User: The target is 4-oxalomesaconate hydratase from Alphaproteobacteria.

Target sequence: MIRKVQPAFMLSHSRYDPCNTDHMNTTQVVLECRMIAQAGGHNPGEEVLGAPQLYLFEPHQTEQTGWKPDTFLDITPVWNRKRAAIECMDGQHHLRDYYTRVAQQRTNHFKRNSGGQSGGHDCQYAEGFESAFPRTVDAL

Starting minibinder: HPPPPRMSAEDLRLLLALARFLPELLDRAEDDDDDGDEVFRAVVIMVNKDGIVYVVPGPDKDGPLSSLTNVYLDDRGRFRRRRIR

The predicted pose of the binder on its target:
């Protein structure tokens, strides 16, 4: 399946999410499937998958998980659309304020690490992700 | 069925901004096939180089990651989904 899609990148849940066993199981399966799809021996003759990154999006109860974001996306251009989507979800009348504060906190992380490039001065809302696999570089 | 639309850069940014809520959003999304039986408790999101988004529900009692769904935004900005057979 992953080889068939040939993703440029993937996303899933935090590796540890004690209130959500399905999240942990899902990410564990993805970690294993990436390793298998990179190995040519399991399905000889199929195109071997490269090394797509797996980004782990923020869990709902972040303080209980050990999730540590290393990648921050400026979401300011789409913030109003995100907020509208959050407000459409039933039964949680103060979630807008909470997720607004979270997005603003991720902006502080974005600005601290951007050095003013890629619109860092204009970022008002950001989303954080953890990378599941190390990156490789030709130079530092 | 026609091929799923590519997500624009802005629509993809919105999807990434909402990724942590995608299971809930996909449960509410209109299914183009209108069979409505897919349940998303957890997801794997895959984005190819062309901006096409595929979602796989997490494993459940029916087995491992065995189904594939295209996800996109309609002209009103609402999430839509279409299972790939």
């Amino acid at each position: 399946m992953i080889r068939k899609v040939q993703p440029a990148f993937m996303l899933s849940h935090s590796r540890y999410d004690p209130c959500n066993t399905d999240h942990m199981n899902t990410t564990q399966v993805v970690l294993e499937c990436r390793m298998i799809a990179q190995a040519g021996g399991h399905n000889p003759g199929e195109e071997v998958l490269g090394a797509p990154q797996l980004y782990l999006f923020e869990p709902h109860q972040t303080e209980q998980t050990g999730w540590k974001p290393d990648t921050f996306l400026d979401i300011t251009p789409v913030w109003n659309r995100k907020r509208a989507a959050i407000e459409c979800m039933d039964g949680q009348h103060h979630l807008r304020d909470y997720y607004t504060r979270v997005a603003q906190q991720r902006t502080n992380h974005f600005k601290r690490n951007s050095g003013g490039q890629s619109g860092g001065h204009d970022c008002q809302y950001a989303e954080g992700f953890e990378s599941a696999f190390p990156r490789t570089v030709d130079a530092l | 069925h026609p091929p799923p639309p590519r997500m624009s850069a802005e629509d993809l940014r919105l999807l990434l901004a909402l990724a942590r809520f995608l299971p809930e959003l996909l449960d509410r999304a209109e299914d183009d096939d209108d069979d409505g039986d897919e349940v998303f408790r957890a997801v794997v999101i895959m984005v190819n180089k062309d901006g096409i988004v595929y979602v796989v529900p997490g494993p459940d009692k029916d087995g491992p990651l065995s189904s594939l769904t295209n996800v996109y935004l309609d002209d009103r900005g609402r999430f839509r989904r279409r299972r790939i057979r």

All structures and binding outcomes here come from computation, not measurement.

Is predicted binding lost with the binder changes L14->A, A19->H and E24->T?

Model: No, it's preserved. A14 gives up target K82, H19 adds a hydrogen bond to target E127, and T24 settles against target M89. Binder E10 and D11 lose their salt bridges to target R81. Gains may offset losses, and the starting design remains the parent.

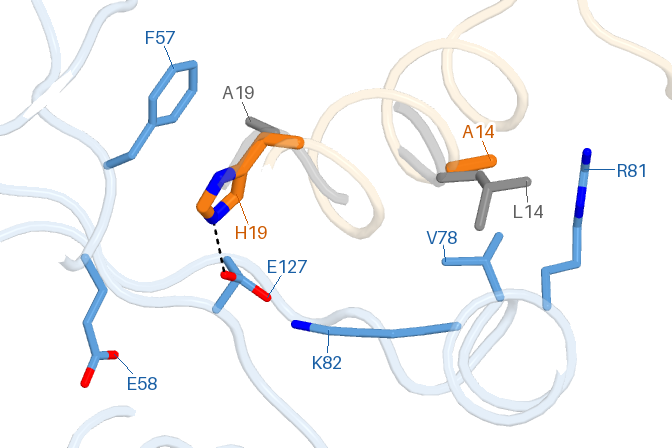
L14->A and A19->H near target F57, V78, R81 and E127, with old side chains gray, new ones orange and target residues blue. Dashes in these pictures mark polar contacts in a single prediction; only those that persist from model to model count as bonds in the text.

User: Is the F21->L variant expected to keep, gain or lose binding?

Model: It is likely to keep it. The smaller leucine still reaches target I86 and Y99 but not H60 or M89, and binder R20 loses its backbone hydrogen bond to H60. Partial hydrophobic filling seems sufficient. The parent keeps F21.

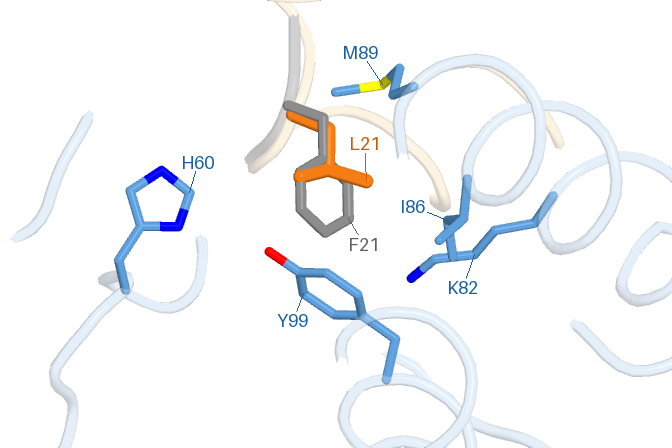
F21->L among target H60, I86, M89 and Y99.

User: Is I45->V worth synthesizing for tighter binding?

Model: Probably not; predicted binding looks unchanged, so I45 stays. Both residues touch target L11 and pair with it through a backbone hydrogen bond, and both have the beta-branched shape that suits a strand.

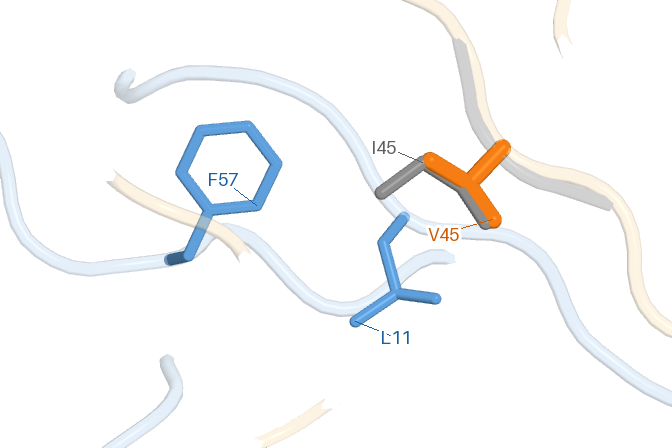
I45->V beside target L11 and F57.

User: Would A17->S be preferred over the parent?

Model: No; neither is predicted to bind better. Serine, also small, keeps the contact with target I75 and the backbone hydrogen bond to K82. Binder R13 and R20 pick up target L73 and H60, respectively, while R20 loses its salt bridge to target E58.

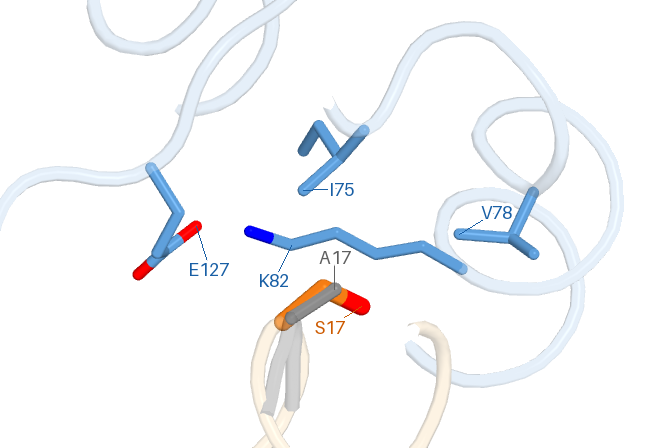
A17->S near target I75 and K82.

User: Describe the change in predicted affinity from R20->I.

Model: It holds steady, and the parent stays. Arginine forms a salt bridge with target E58 and hydrogen bonds to the target backbone at E58 and P59. Isoleucine instead rests against target F57 and H60, which may compensate.

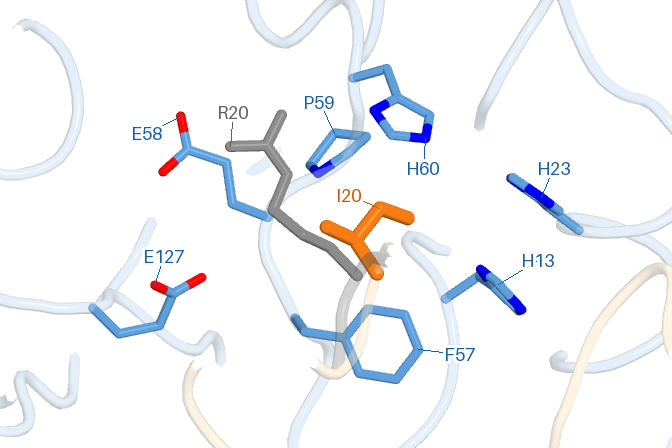
R20->I with target F57, E58, P59 and H60.

User: Is binding lost with L18->M?

Model: No, it's predicted to be preserved. Methionine, similar in size and hydrophobicity, lies against target K82 and A85 just as leucine does. L18 stays.

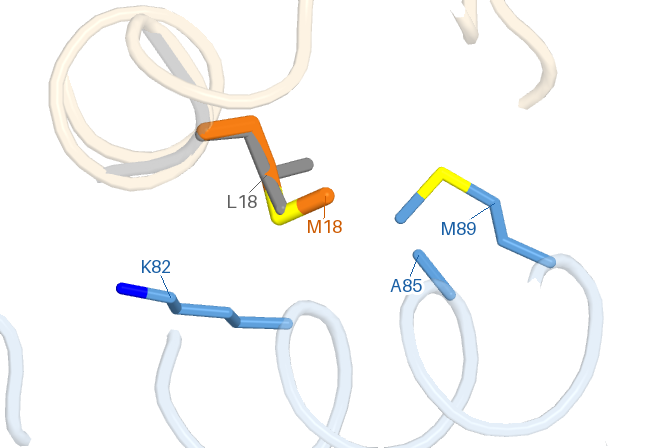
L18->M beside target K82 and A85.

User: Should a variant with E24->D, R41->L and K49->R keep, gain or lose binding?

Model: It is expected to keep it, leaving the parent in place. L41 cannot form arginine's salt bridge with target D22, suggesting that pairing is dispensable. D24 and R49, like their predecessors, only graze target M89 and A8, respectively.

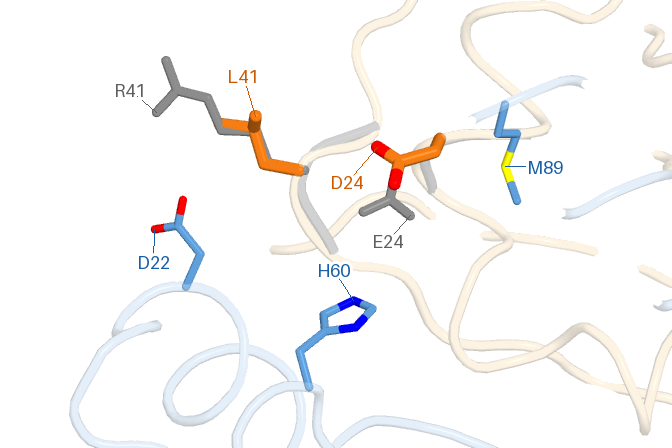
R41->L and E24->D near target D22, H60 and M89.

User: If I want tighter binding, is L14->F worth making?

Model: Probably not; modelled binding is about the same. The ring keeps target V78 and R81 but misses K82, and binder E10 loses touch with V78. The extra bulk finds no new partner, and L14 stays.

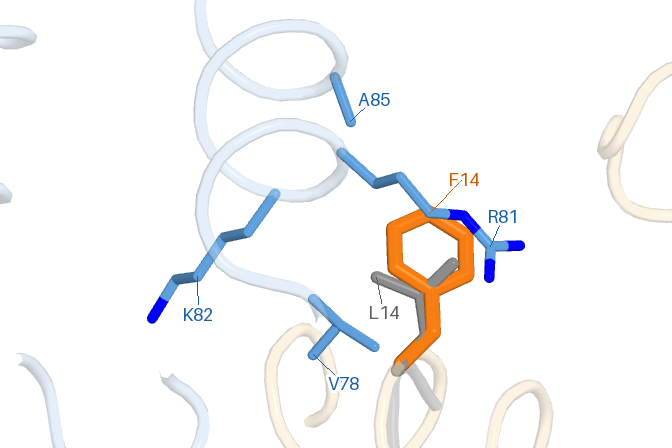
L14->F near target V78, R81 and K82.

User: Would the variant with R20->Q, L25->I and L68->P be preferred over the parent?

Model: Yes, it is predicted to bind better and becomes the parent. Q20 gives up the salt bridge but keeps hydrogen bonds to target E58 and H60, and meets F57. I25 reaches target M89, whereas leucine has no stable contact. P68 retains target M1 and V5. The added hydrophobic contact may help, but no change is tested alone.

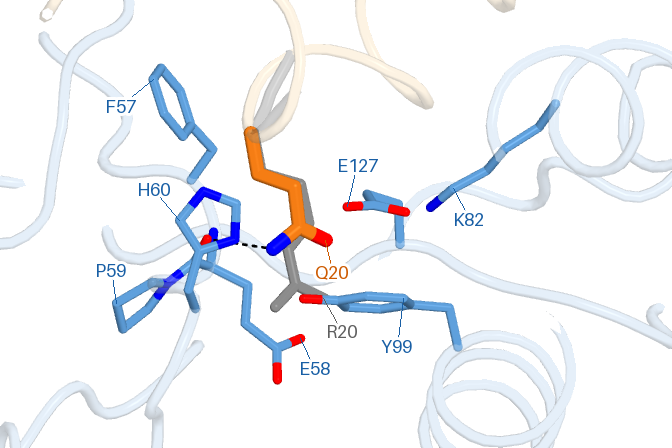
R20->Q with target F57, E58 and H60.

User: How does predicted affinity respond to R81->W in the binder?

Model: It rises, and W81 is carried forward. Neither residue at this strand position consistently touches the target. Binder Q20 gains a contact with target E58, so the effect may be indirect, but the contacts don't establish a cause.

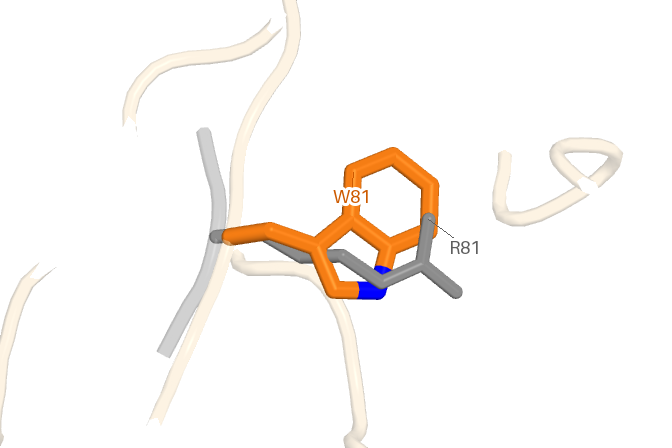
Binder R81->W, with no target residue close enough to draw.

User: Is binding lost with E10->I, D11->K and L12->H?

Model: Yes, predicted binding declines sharply, so the parent stays. The salt bridges from E10 and D11 to target R81 vanish, and none of the new residues holds a target contact. Binder R41 gains a backbone hydrogen bond to target H23. The first variant loses the same bridges harmlessly, so their loss alone seems insufficient. Lysine may be repelled by target R81, though its effect isn't isolated.

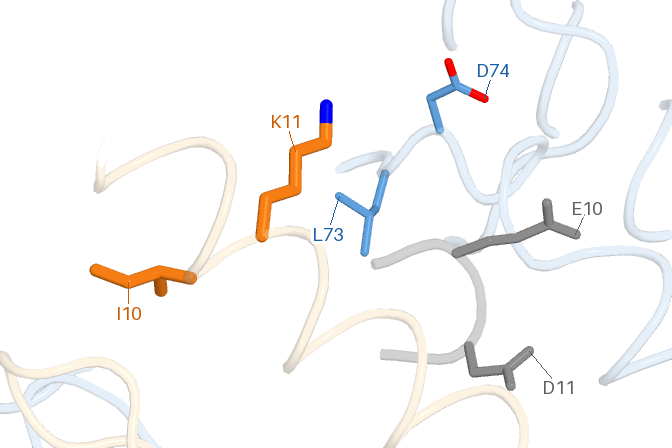
E10->I and D11->K with target L73 and D74, the old binder laid onto the new pose.

User: Do you expect P59->V, S66->K and I84->V together to keep, gain or lose binding?

Model: They are expected to gain binding, and this variant becomes the parent. Binder P59 only brushes target T26, whereas valine sits against both T26 and V29. Binder V43 also picks up target F57, while E10 loses V78. Position 66 still skims target M1, and 84 has no stable contact. Better coverage of the target helix is plausible, though the credit belongs to the set.

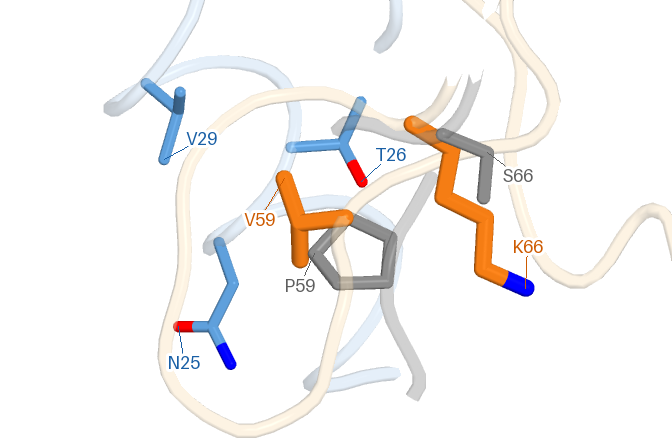
P59->V and S66->K near target N25, T26 and V29.

User: Is E30->P worth synthesizing to tighten binding?

Model: Probably not; computed binding looks unchanged. Neither residue in this loop engages the target, and the parent keeps E30.

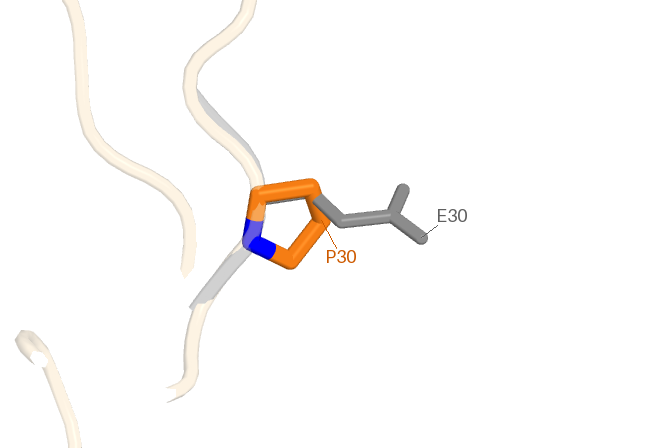
E30->P, with no target residue within drawing range.

User: Would D31->S, D50->E and Y54->K together engage the target better than the parent?

Model: No; the predictions favor neither, so the parent stands. K54 keeps tyrosine's contact with target V5, perhaps through its aliphatic stem, and positions 31 and 50 remain unengaged. Binder E10 regains target V78, while R28 loses its hydrogen bond to target M89 and A42 its contact with target D22.

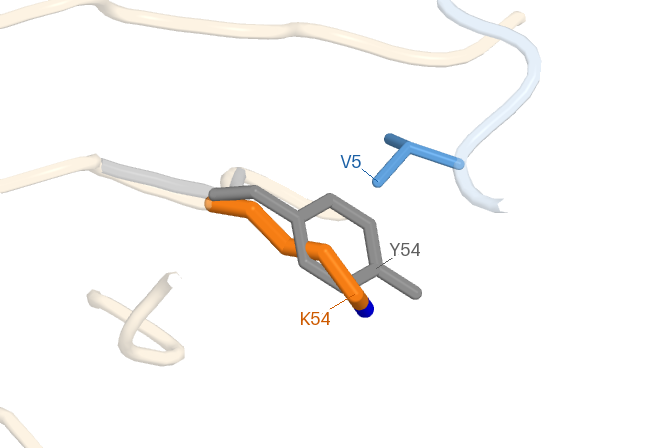
Y54->K beside target V5.

User: What happens to predicted affinity with H1->G?

Model: It holds steady. The binder's first residue makes no lasting target contact in either form, and H1 stays.

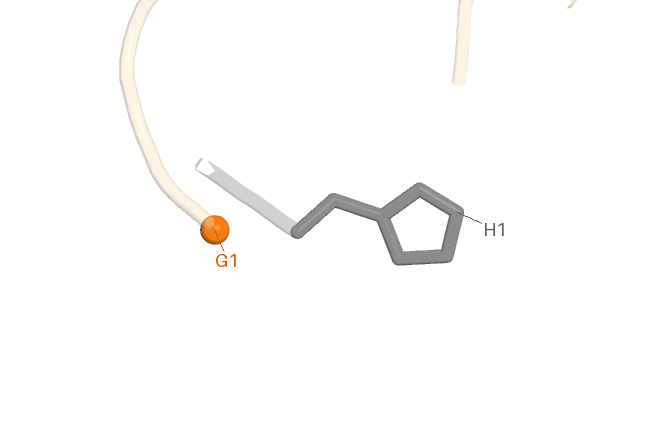
H1->G, with no target residue near enough to show.

User: Is binding lost with A19->L, V44->F and M46->F?

Model: Yes, predicted binding declines, and the parent is kept. Each larger residue reaches further: L19 adds target L11 and F129, F44 adds target I2 and M10, and F46 adds target M1. However, binder Q20 and R28 lose hydrogen bonds to the target backbone at E58 and M89, and binder V56 loses M1. The combined bulk may shift how the binder sits.

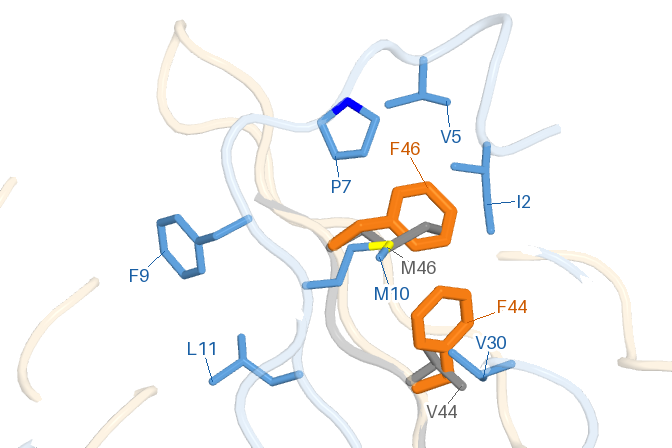
M46->F and V44->F among target I2, V5, P7, M10 and V30.

User: Is the variant with A17->W, V47->M and Y54->M expected to keep, gain or lose binding?

Model: It is expected to lose a great deal, and the parent stays. The binder cannot be placed reliably, so its new contacts are unknown. In the parent, A17 lies against target I75, V47 pairs with the target backbone at A8 and F9, and Y54 touches target V5. Tryptophan may not fit where alanine and serine do, or methionine may weaken the strand pairing, but the changes can't be separated.

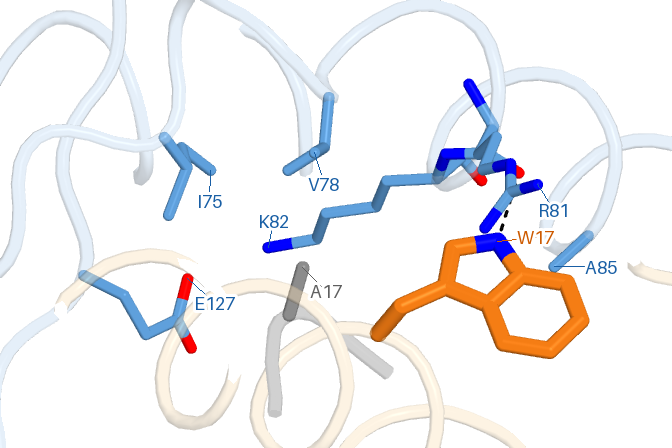
A17->W with target I75, V78, K82 and E127.

User: Which design is best overall, and what does this target want from a binder?

Model: The best carries R20->Q, L25->I, P59->V, S66->K, L68->P, R81->W and I84->V. It is predicted to bind far better than the start, with a confidently modelled interface.

Final sequence: HPPPPRMSAEDLRLLLALAQFLPEILDRAEDDDDDGDEVFRAVVIMVNKDGIVYVVPGVDKDGPLKSPTNVYLDDRGRFRWRRVR

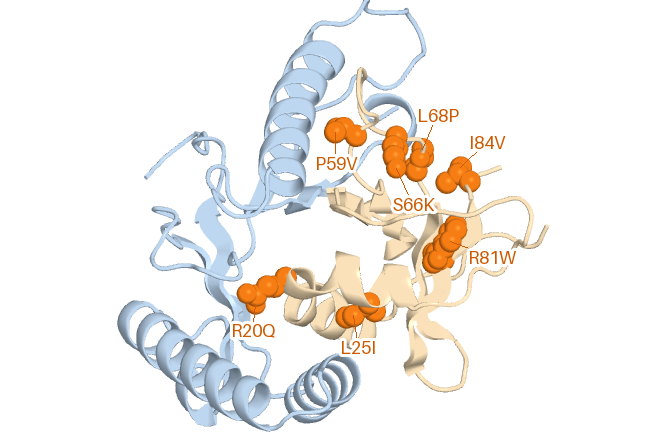
The final complex, with the target pale blue, the binder pale orange and side chains that differ from the start as orange spheres.

The predictions favor a binder that grips with both a helix and a strand. On the helix, hydrophobic residues at 14, 18, 21 and 25 cover the target from V78 to M89, with some latitude in side chain at 14, 18 and 21. A small residue at 17 fits beside target I75, while L16 and A19 meet target L11 and F57. Position 20 needs no positive charge, as glutamine also hydrogen bonds to the backbone of target E58. Acidic residues at 10 and 11 complement target R81.

Binder V43, I45 and V47 form backbone hydrogen bonds along target A8 to H13, and beta-branched residues appear to suit this stretch. Moderately sized hydrophobic residues at 44, 46 and 59 cover target V30, M10 and V29, respectively. Tryptophan at binder 81 is favored for reasons the contacts leave open.

The predictions disfavor combinations that replace the acidic pair with hydrophobic and basic residues, enlarge 19, 44 and 46 together, or pair a bulky 17 with methionines at 47 and 54. Fit appears to matter more than simply touching more of the target.